The target was pyridoxamine 5'-phosphate oxidase from Streptomyces.

Target sequence: MTAGRLAEMSGAEALWLLEGSARGRLVLLRRGEPVVRPAAHLDARHLVVRAPVQAASVPPAVTYQVDDLPGSAVPGWSITVMGPATEIAEPHEAAHCRRTLDGWVHGPHDTLLRITP

Starting binder sequence: GLTEEQRKEMLKIQVALAIKQAEEKKKNPKKAKGQPVLPEAGIYPSGGEPTLSQLEKMRDQLKAFIEIDKDKDKEKAKELEDLLKRLEKVIASQ

Predicted starting complex, target first:
């Protein structure tokens, strides 16, 4: 992020930037506090996120953040996606998503979420 | 449409992030970054700090959910009341 908020962007630009990136941060609440988990995503229009969280602990809505903030001298961007989250548990879909989002998530849990903006 | 529980959770996230931003601003005024979250589901570019008007809307919405919960689920209502107290401190500091 640069000093101040320089970029105004359309929803189409946000989708394009999401499509051109692969990693972000899942934000959810635990006891009223934001908890941040590293995550990977695909398909900006049908946003699928893979993150090290317990599926049973996922609240009805979450936030997913993606940014590219290269430094003070170069403008960057930041995108927030907020909305309902549902687990992708159907075996064929889940296997496909995991093959596409290979190996980035580390930890005892590995959950696929669809976030509907 | 969004369910009541989904709307409540989205509001809670917005409020919690606004509180966290204000707390970080107090600790590190030159490094504080506003990442306001719009009140509805969607894909949004990040923007500046929430305005006072936006904080007041969050407060009013939170009060409405507290009224719904206080006779149904006292523990959930208390959680929202704790968030409300913190949010009101943020509003008062504006």
């Amino acid at each position: 992020m640069t000093a101040g908020r320089l970029a105004e962007m359309s929803g189409a630009e946000a989708l394009w930037l999401l499509e051109g990136s692969a990693r972000g941060r899942l934000v959810l609440l635990r006891r009223g506090e934001p908890v941040v988990r590293p995550a990977a995503h695909l398909d900006a229009r049908h946003l699928v996120v893979r993150a090290p969280v317990q599926a049973a602990s996922v609240p009805p809505a979450v936030t997913y953040q993606v940014d590219d903030l290269p430094g003070s001298a170069v403008p960057g961007w930041s995108i927030t996606v907020m909305g309902p989250a549902t687990e992708i548990a159907e075996p064929h879909e889940a296997a496909h998503c995991r093959r596409t989002l290979d190996g980035w998530v580390h930890g005892p849990h590995d959950t696929l979420l669809r976030i509907t903006p | 449409g969004l369910t009541e529980e989904q709307r409540k959770e989205m509001l809670k996230i917005q409020v919690a992030l606004a509180i966290k931003q204000a707390e970080e601003k107090k600790k590190n005024p030159k490094k504080a970054k506003g990442q306001p979250v719009l009140p509805e589901a969607g894909i949004y570019p990040s923007g500046g700090e929430p305005t006072l008007s936006q904080l007041e809307k969050m407060r009013d919405q939170l009060k409405a959910f507290i009224e719904i919960d206080k006779d149904k689920d006292k523990e959930k209502a208390k959680e929202l009341e704790d968030l409300l107290k913190r949010l009101e401190k943020v509003i008062a500091s504006q």

All structures were computed, and every effect on binding reflects a prediction of the interface rather than a measurement.

## Mutant 1

The binder received L to Y at position 2, a loop residue resting on target P84, and V to I at position 37, which had no stable target contact. Predicted affinity was much higher, and this became the best design so far. Y2 stayed against P84, while I37 still had no steady partner. Aromatic rings stack well on proline, making Y2 the likelier contributor, although the substitutions were not separated.

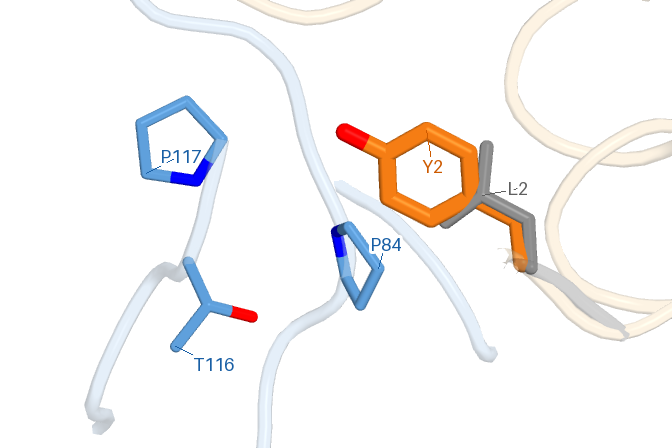
L to Y at position 2 near target P84, T116 and P117, with the old side chain gray, the new one orange and target residues blue. Dashes in these pictures mark polar contacts in a single prediction; the discussion ignores those that don't recur across predictions.

## Mutant 2

The substitutions were A to L at position 16, L to I at position 17 and L to V at position 83. In the binder's first helix, A16 touched target L29 and P34, and L17 touched P34; binder L83 grazed target G32. The combination was predicted to be severely damaging, and the binder could not be placed reliably. Leucine may have crowded the space occupied by alanine, and β-branched isoleucine and valine suit helices less well than leucine.

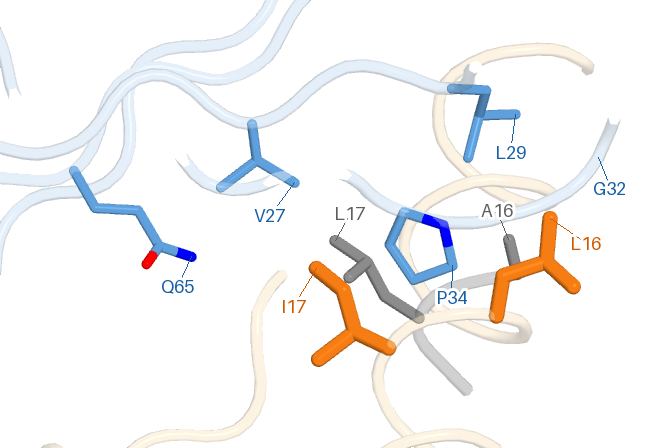
A to L at position 16 and L to I at position 17, near target V27, L29 and P34.

## Mutant 3

This mutant combined Y to Q at position 2, E to Y at position 9 and A to L at position 41. Binder Y2 had rested on target P84, helical E9 on target P59, P60 and A61, and A41 lightly on target M82. Predicted affinity was far lower. Q2 kept P84, Y9 added contact with target L29 and hydrogen-bonded to its backbone, and L41 met target V36. However, the binder moved, and its G42 lost a backbone hydrogen bond to M82. The new contacts apparently came at the expense of strand pairing.

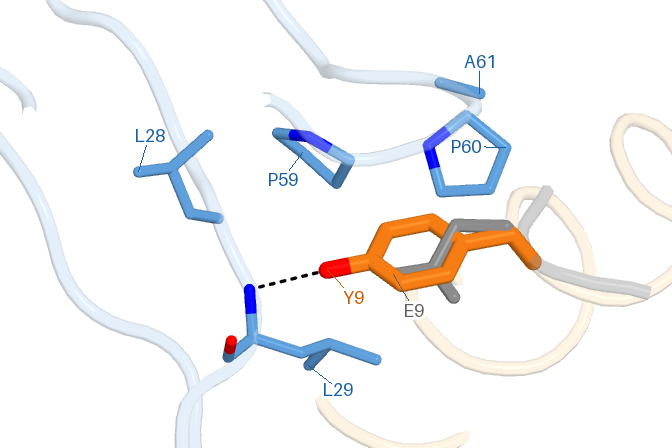
E to Y at position 9, near target L29, P59, P60 and A61.

## Mutant 4

Q to F at position 6 was paired with G to I at position 42. Binder Q6 lay against target P60 and P84, and G42, in the binder's strand, hydrogen-bonded backbone to backbone with target M82. The pair was computed to be strongly unfavorable, with no dependable binding arrangement. Either larger side chain might have been obstructive, particularly one replacing glycine between closely paired strands.

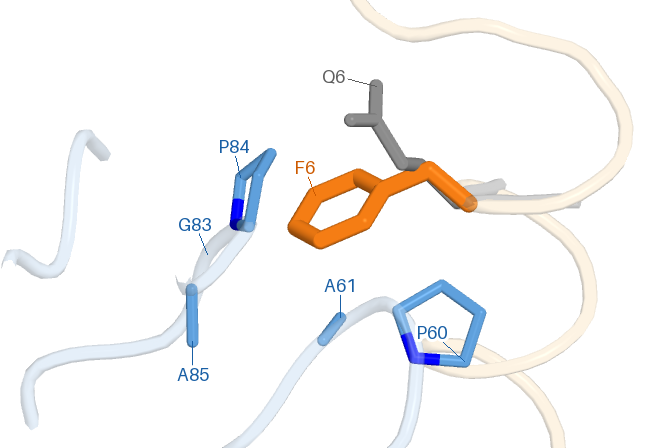
Q to F at position 6, overlaid on the earlier design's pose near target P60, A61 and P84.

## Mutant 5

The binder was given P to L at position 36, a loop residue touching target Q65, and R to M at position 86, a helical residue salt-bridged to target E33. Predicted affinity was much lower, and the modelled placement was uncertain. Methionine cannot form the salt bridge, and leucine lacks proline's backbone restraint; either loss could have mattered.

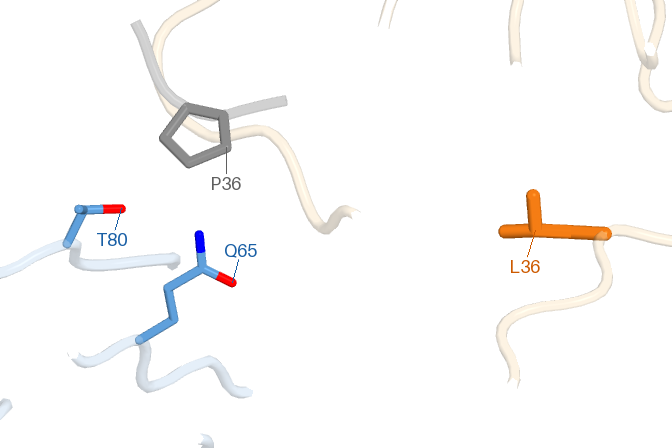
P to L at position 36, overlaid on the earlier design's pose near target Q65 and T80.

## Mutant 6

The substitutions were K to E at position 12, Q to M at position 14 and Y to L at position 44. Binder K12 and Q14 contacted target L29 and M82, respectively, and Y44 paired its backbone with target T80. Together they were predicted to be highly damaging. M14 and L44 preserved their interactions, but E12 only brushed L29, and binder A16 lost it. Poorer coverage of this hydrophobic residue, which lysine's long aliphatic chain can supply, was one possible cause.

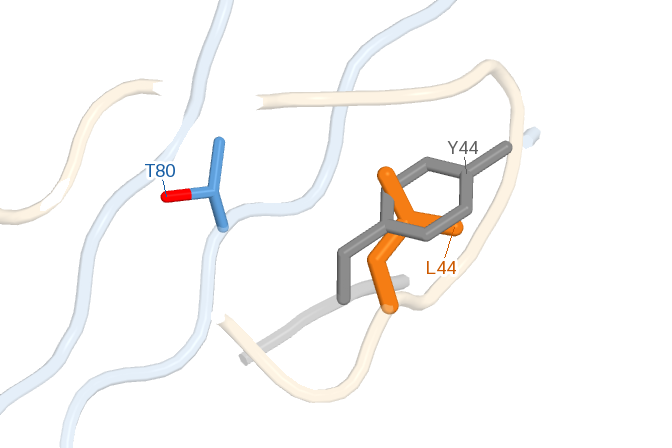
Y to L at position 44, beside target T80.

## Mutant 7

E to M at position 9 accompanied G to M at position 42 and Y to R at position 44. Binder E9 had lain along target P59 to A61, while G42 and Y44 paired with the backbone of target M82 and T80. The outcome was computed to be very unfavorable, and no trustworthy complex emerged. As in mutant 4, a side chain at position 42 may have hindered pairing, though it was again one of several changes.

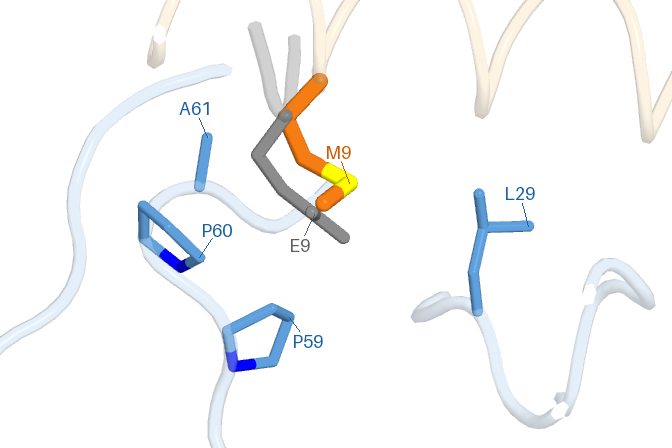
E to M at position 9, near target L29, P59, P60 and A61.

## Mutant 8

The binder's strand and adjoining loop received I to Y at position 43, Y to H at position 44 and S to D at position 46. I43 had contacted target L15, V81 and P117, Y44 had paired with target T80, and S46 had hydrogen-bonded to target S78, I79 and T80. Predicted affinity was lower. The binder repositioned, leaving Y43 with only P117, and H44 and D46 with faint contacts to T80 and S78. Losing both aliphatic packing and hydrogen bonds probably loosened the strand.

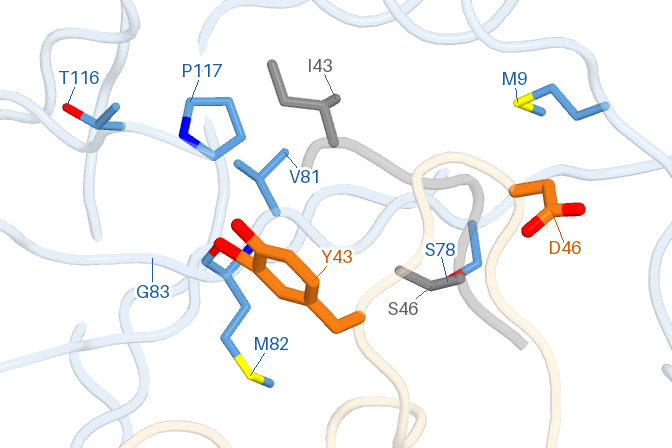
I to Y at position 43 and S to D at position 46, with the old binder overlaid on the new pose near target S78, V81 and P117.

## Mutant 9

This mutant carried E to W at position 9, which faced target P59 to A61, and P to F at position 39, a loop residue without a persistent target contact. The pair was predicted to be very damaging, and its placement could not be trusted. Tryptophan may have fitted poorly against the target's prolines, or the binder's loop may have needed its own proline for shape.

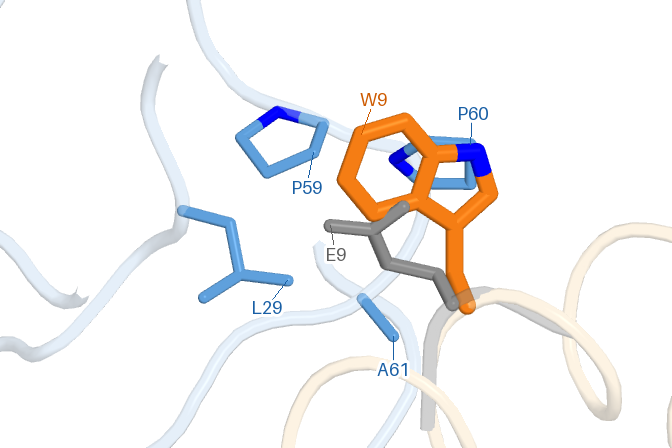
E to W at position 9, near target L29, P59, P60 and A61.

## Mutant 10

The sole substitution was E to P at position 9, where the binder's first helix met target P59, P60 and A61. Predicted affinity was far lower, with no well-defined complex. Proline lacks the amide hydrogen needed within a helix and probably distorted this one, so the result said little about the need for glutamate itself.

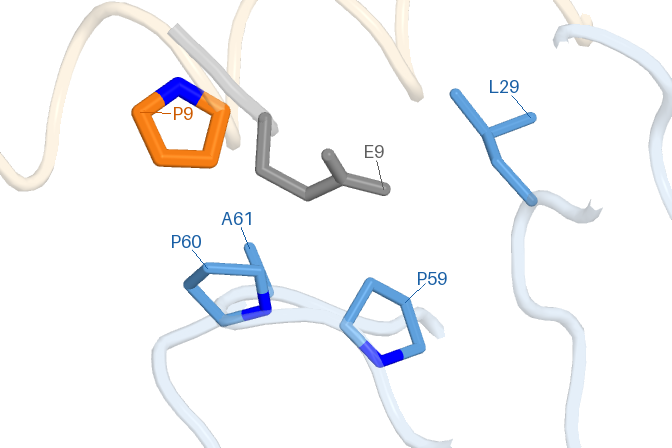
E to P at position 9, near target L29, P59, P60 and A61.

## Mutant 11

L to F at position 17 altered a residue of the same helix that had touched target P34. It was predicted to be advantageous and was carried forward in the best design so far. F17 contacted target V27 and T63 instead. Binder I13 gained target A61 as binder M10 lost it, and binder I43 left target P117. The larger, flat ring probably covered strand surface that leucine had not reached.

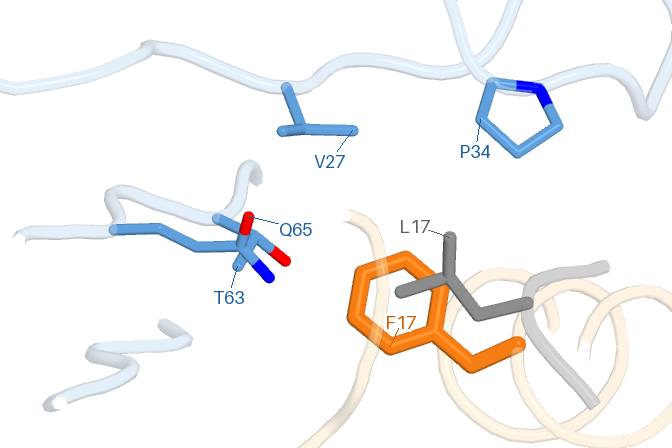
L to F at position 17, near target V27, P34, T63 and Q65.

## Mutant 12

P to S at position 45 replaced a binder strand residue that had no steady target contact in the best design so far. The substitution was predicted to be tolerated, with essentially no change, and was not retained. S45 touched target M9 and hydrogen-bonded to the backbone of target S78. These gains may have been offset as binder K20 lost target P34 and its salt bridge to target E33, and binder S46 lost a hydrogen bond to the backbone of target T80.

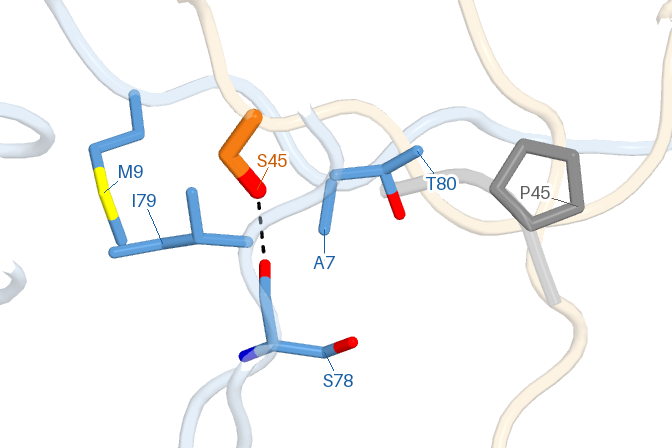
P to S at position 45, with the old binder overlaid on the new pose near target M9, S78 and T80.

## Mutant 13

G to E at position 34 and Q to F at position 35 were combined with P to S at position 45. None of the old residues contacted the target consistently. Predicted affinity was higher, and all three substitutions entered the best design so far. Binder E34 lay against target R25 and hydrogen-bonded through its backbone to target Q65, F35 met target P34, and S45 touched target M9. Binder I13 and P36 gained target T63 and T80, respectively, while the losses of mutant 12 recurred.

Because S45 alone had been neutral, the gain probably involved position 34, 35 or both. Glutamate complements a nearby arginine, and phenylalanine could cover the proline that binder residue 17 had vacated.

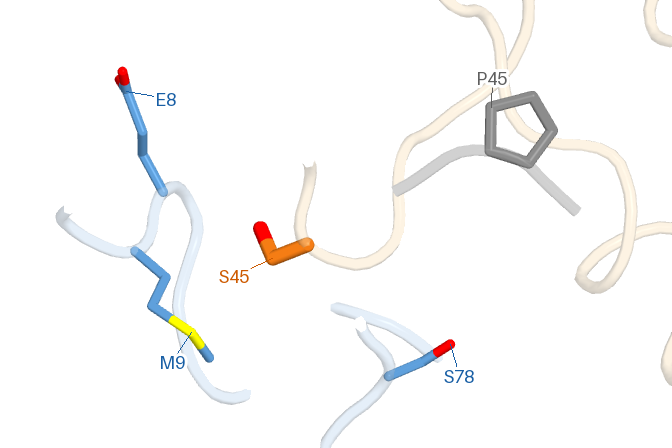
P to S at position 45, with the old binder overlaid on the new pose near target E8, M9 and S78.

## Mutant 14

The first helix received E to K at position 5, which skimmed target P60, and E to L at position 9, which lay along target P59 to A61. This was computed to be strongly unfavorable, and the binder found no convincing position. Removing two acidic residues and adding a basic one may have upset local electrostatics, although no salt bridge to the target had been seen for either glutamate.

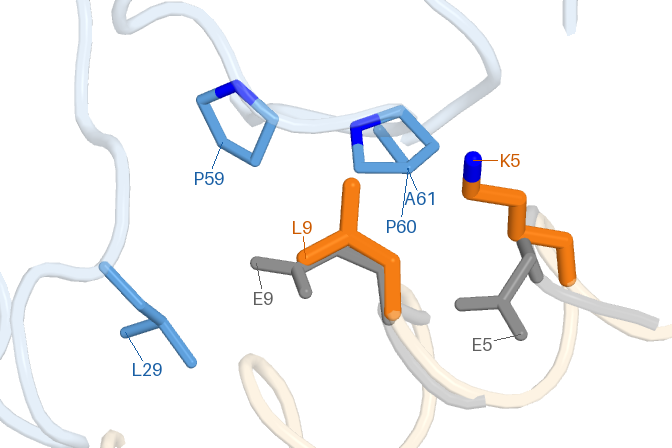
E to K at position 5 and E to L at position 9, overlaid on the earlier design's pose near target P59, P60 and A61.

## Mutant 15

The substitutions were E to T at position 9, Y to M at position 44 and S to A at position 46. Binder E9 had spanned target P59 to A61, Y44 had paired with target T80, and S46 now only grazed target A3 and S78. Predicted affinity was much lower. The binder was displaced: T9 lost P59, M44 met target A14 instead of pairing with T80, and A46 had no stable partner. Binder K12 also lost target L29, and I13 and F17 lost target T63, suggesting that both helix and strand had become poorly seated.

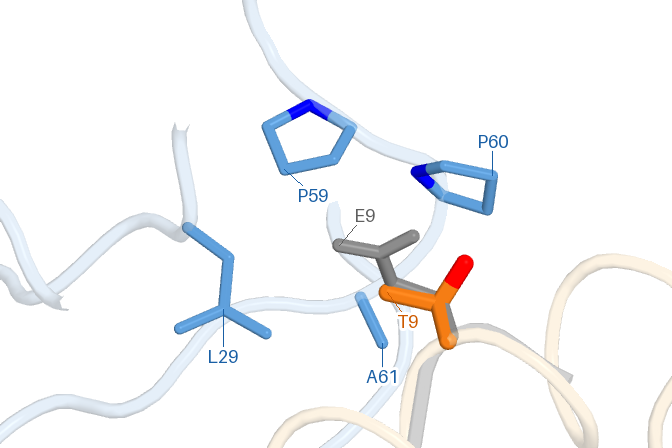
E to T at position 9, near target L29, P59, P60 and A61.

## Mutant 16

Q to M at position 6, which contacted target P60 and P84, was paired with A to L at position 41, which now touched target P117. The mutant was predicted to be severely damaging and gave no reliable structure of the complex. As in mutants 3 and 4, extra bulk at position 41 or loss of the polar amide at position 6 could have contributed.

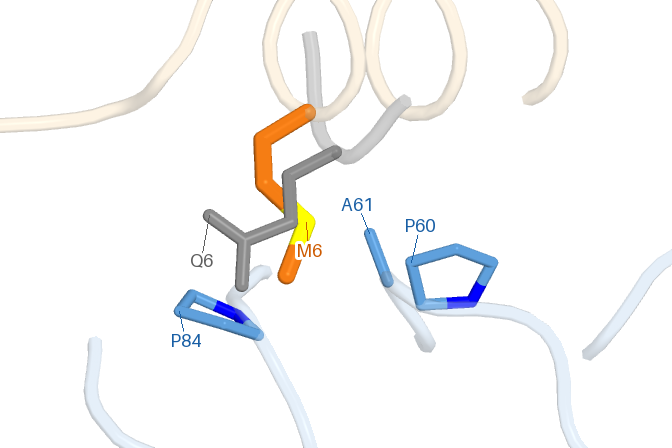
Q to M at position 6, near target P60, A61 and P84.

## Mutant 17

This mutant carried Y to F at position 2, K to R at position 20 and S to A at position 46. Binder Y2 rested on target P84, while K20 marginally contacted target E33, and S46 target A3 and S78. Predicted affinity was far lower, and the binding arrangement was unresolved. Two hydroxyl groups were removed, but the earlier contacts did not explain so large an effect from conservative changes.

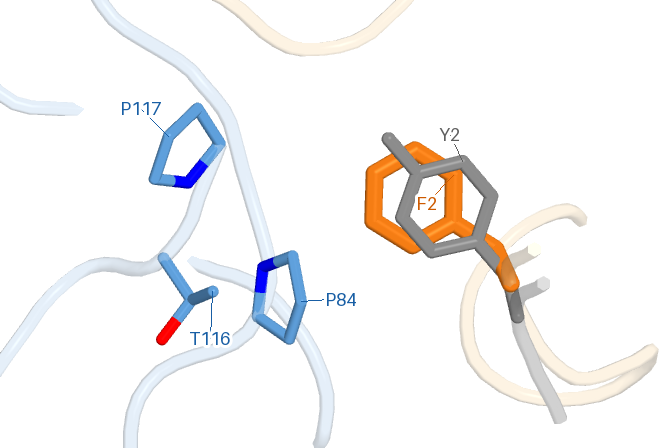
Y to F at position 2, near target P84, T116 and P117.

## Mutant 18

E to K at position 40 reversed the charge of a binder loop residue in slight contact with target M82. It was computed to be highly unfavorable. K40 remained peripheral, and binder P39 and Y44 gained packing against target M82 and T80, respectively. However, binder M10 lost target G83, and I13 and F17 lost target T63. The charge reversal seemed to disturb the helix indirectly, by a route the contacts did not reveal.

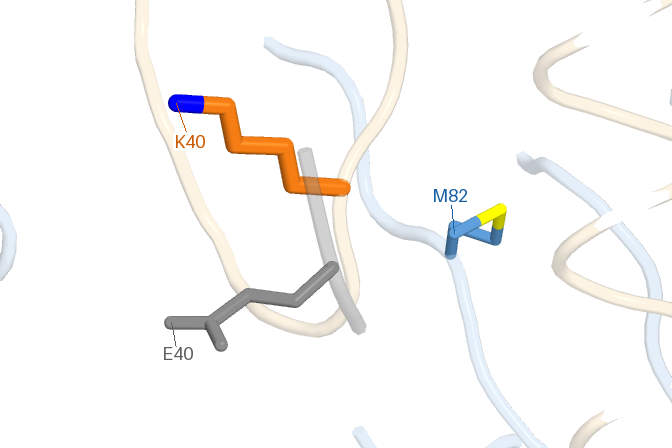
E to K at position 40, beside target M82.

## Resulting design and binder requirements

The best design overall was mutant 13, which combined Y2, F17, E34, F35, I37 and S45. Its interface was modelled with confidence, and its predicted affinity was much higher than that of the starting binder.

Final binder sequence: GYTEEQRKEMLKIQVAFAIKQAEEKKKNPKKAKEFPILPEAGIYSSGGEPTLSQLEKMRDQLKAFIEIDKDKDKEKAKELEDLLKRLEKVIASQ

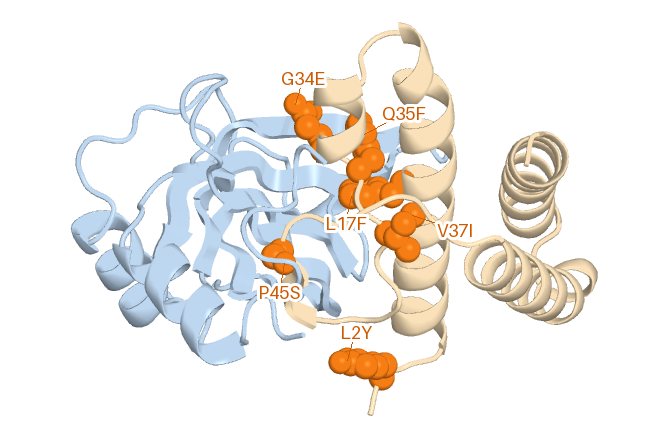
The whole final complex, with the target pale blue, the binder pale orange and side chains differing from the start as orange spheres.

The predictions favored a helix presenting nonpolar side chains to the target's sheet, alongside a strand paired with the target's backbone. In the helix, binder M10 and I13 covered the region around target A61 and M82, while K12 and a small A16 met target L29. An aromatic residue at position 17, reaching target V27 and T63, was the only gain shown by a single substitution. In the strand, G42 and Y44 paired with target M82 and T80, and aliphatic I43 contacted target L15 and V81.

Around this core, the favored design placed aromatic Y2 and F35 against target P84 and P34, acidic E34 beside target R25, and basic R86 opposite target E33. Polar Q6 and E9 lay against the target's P60 loop.

The predictions argued most directly against proline at binder position 9 and lysine at position 40. Every mutant that replaced Q6, E9 or Y44, enlarged A41 or G42, or removed R86 also had lower predicted affinity, although nearly all carried several substitutions. Overall, the predictions favored preserving the helix and strand pairing while extending contact at their margins.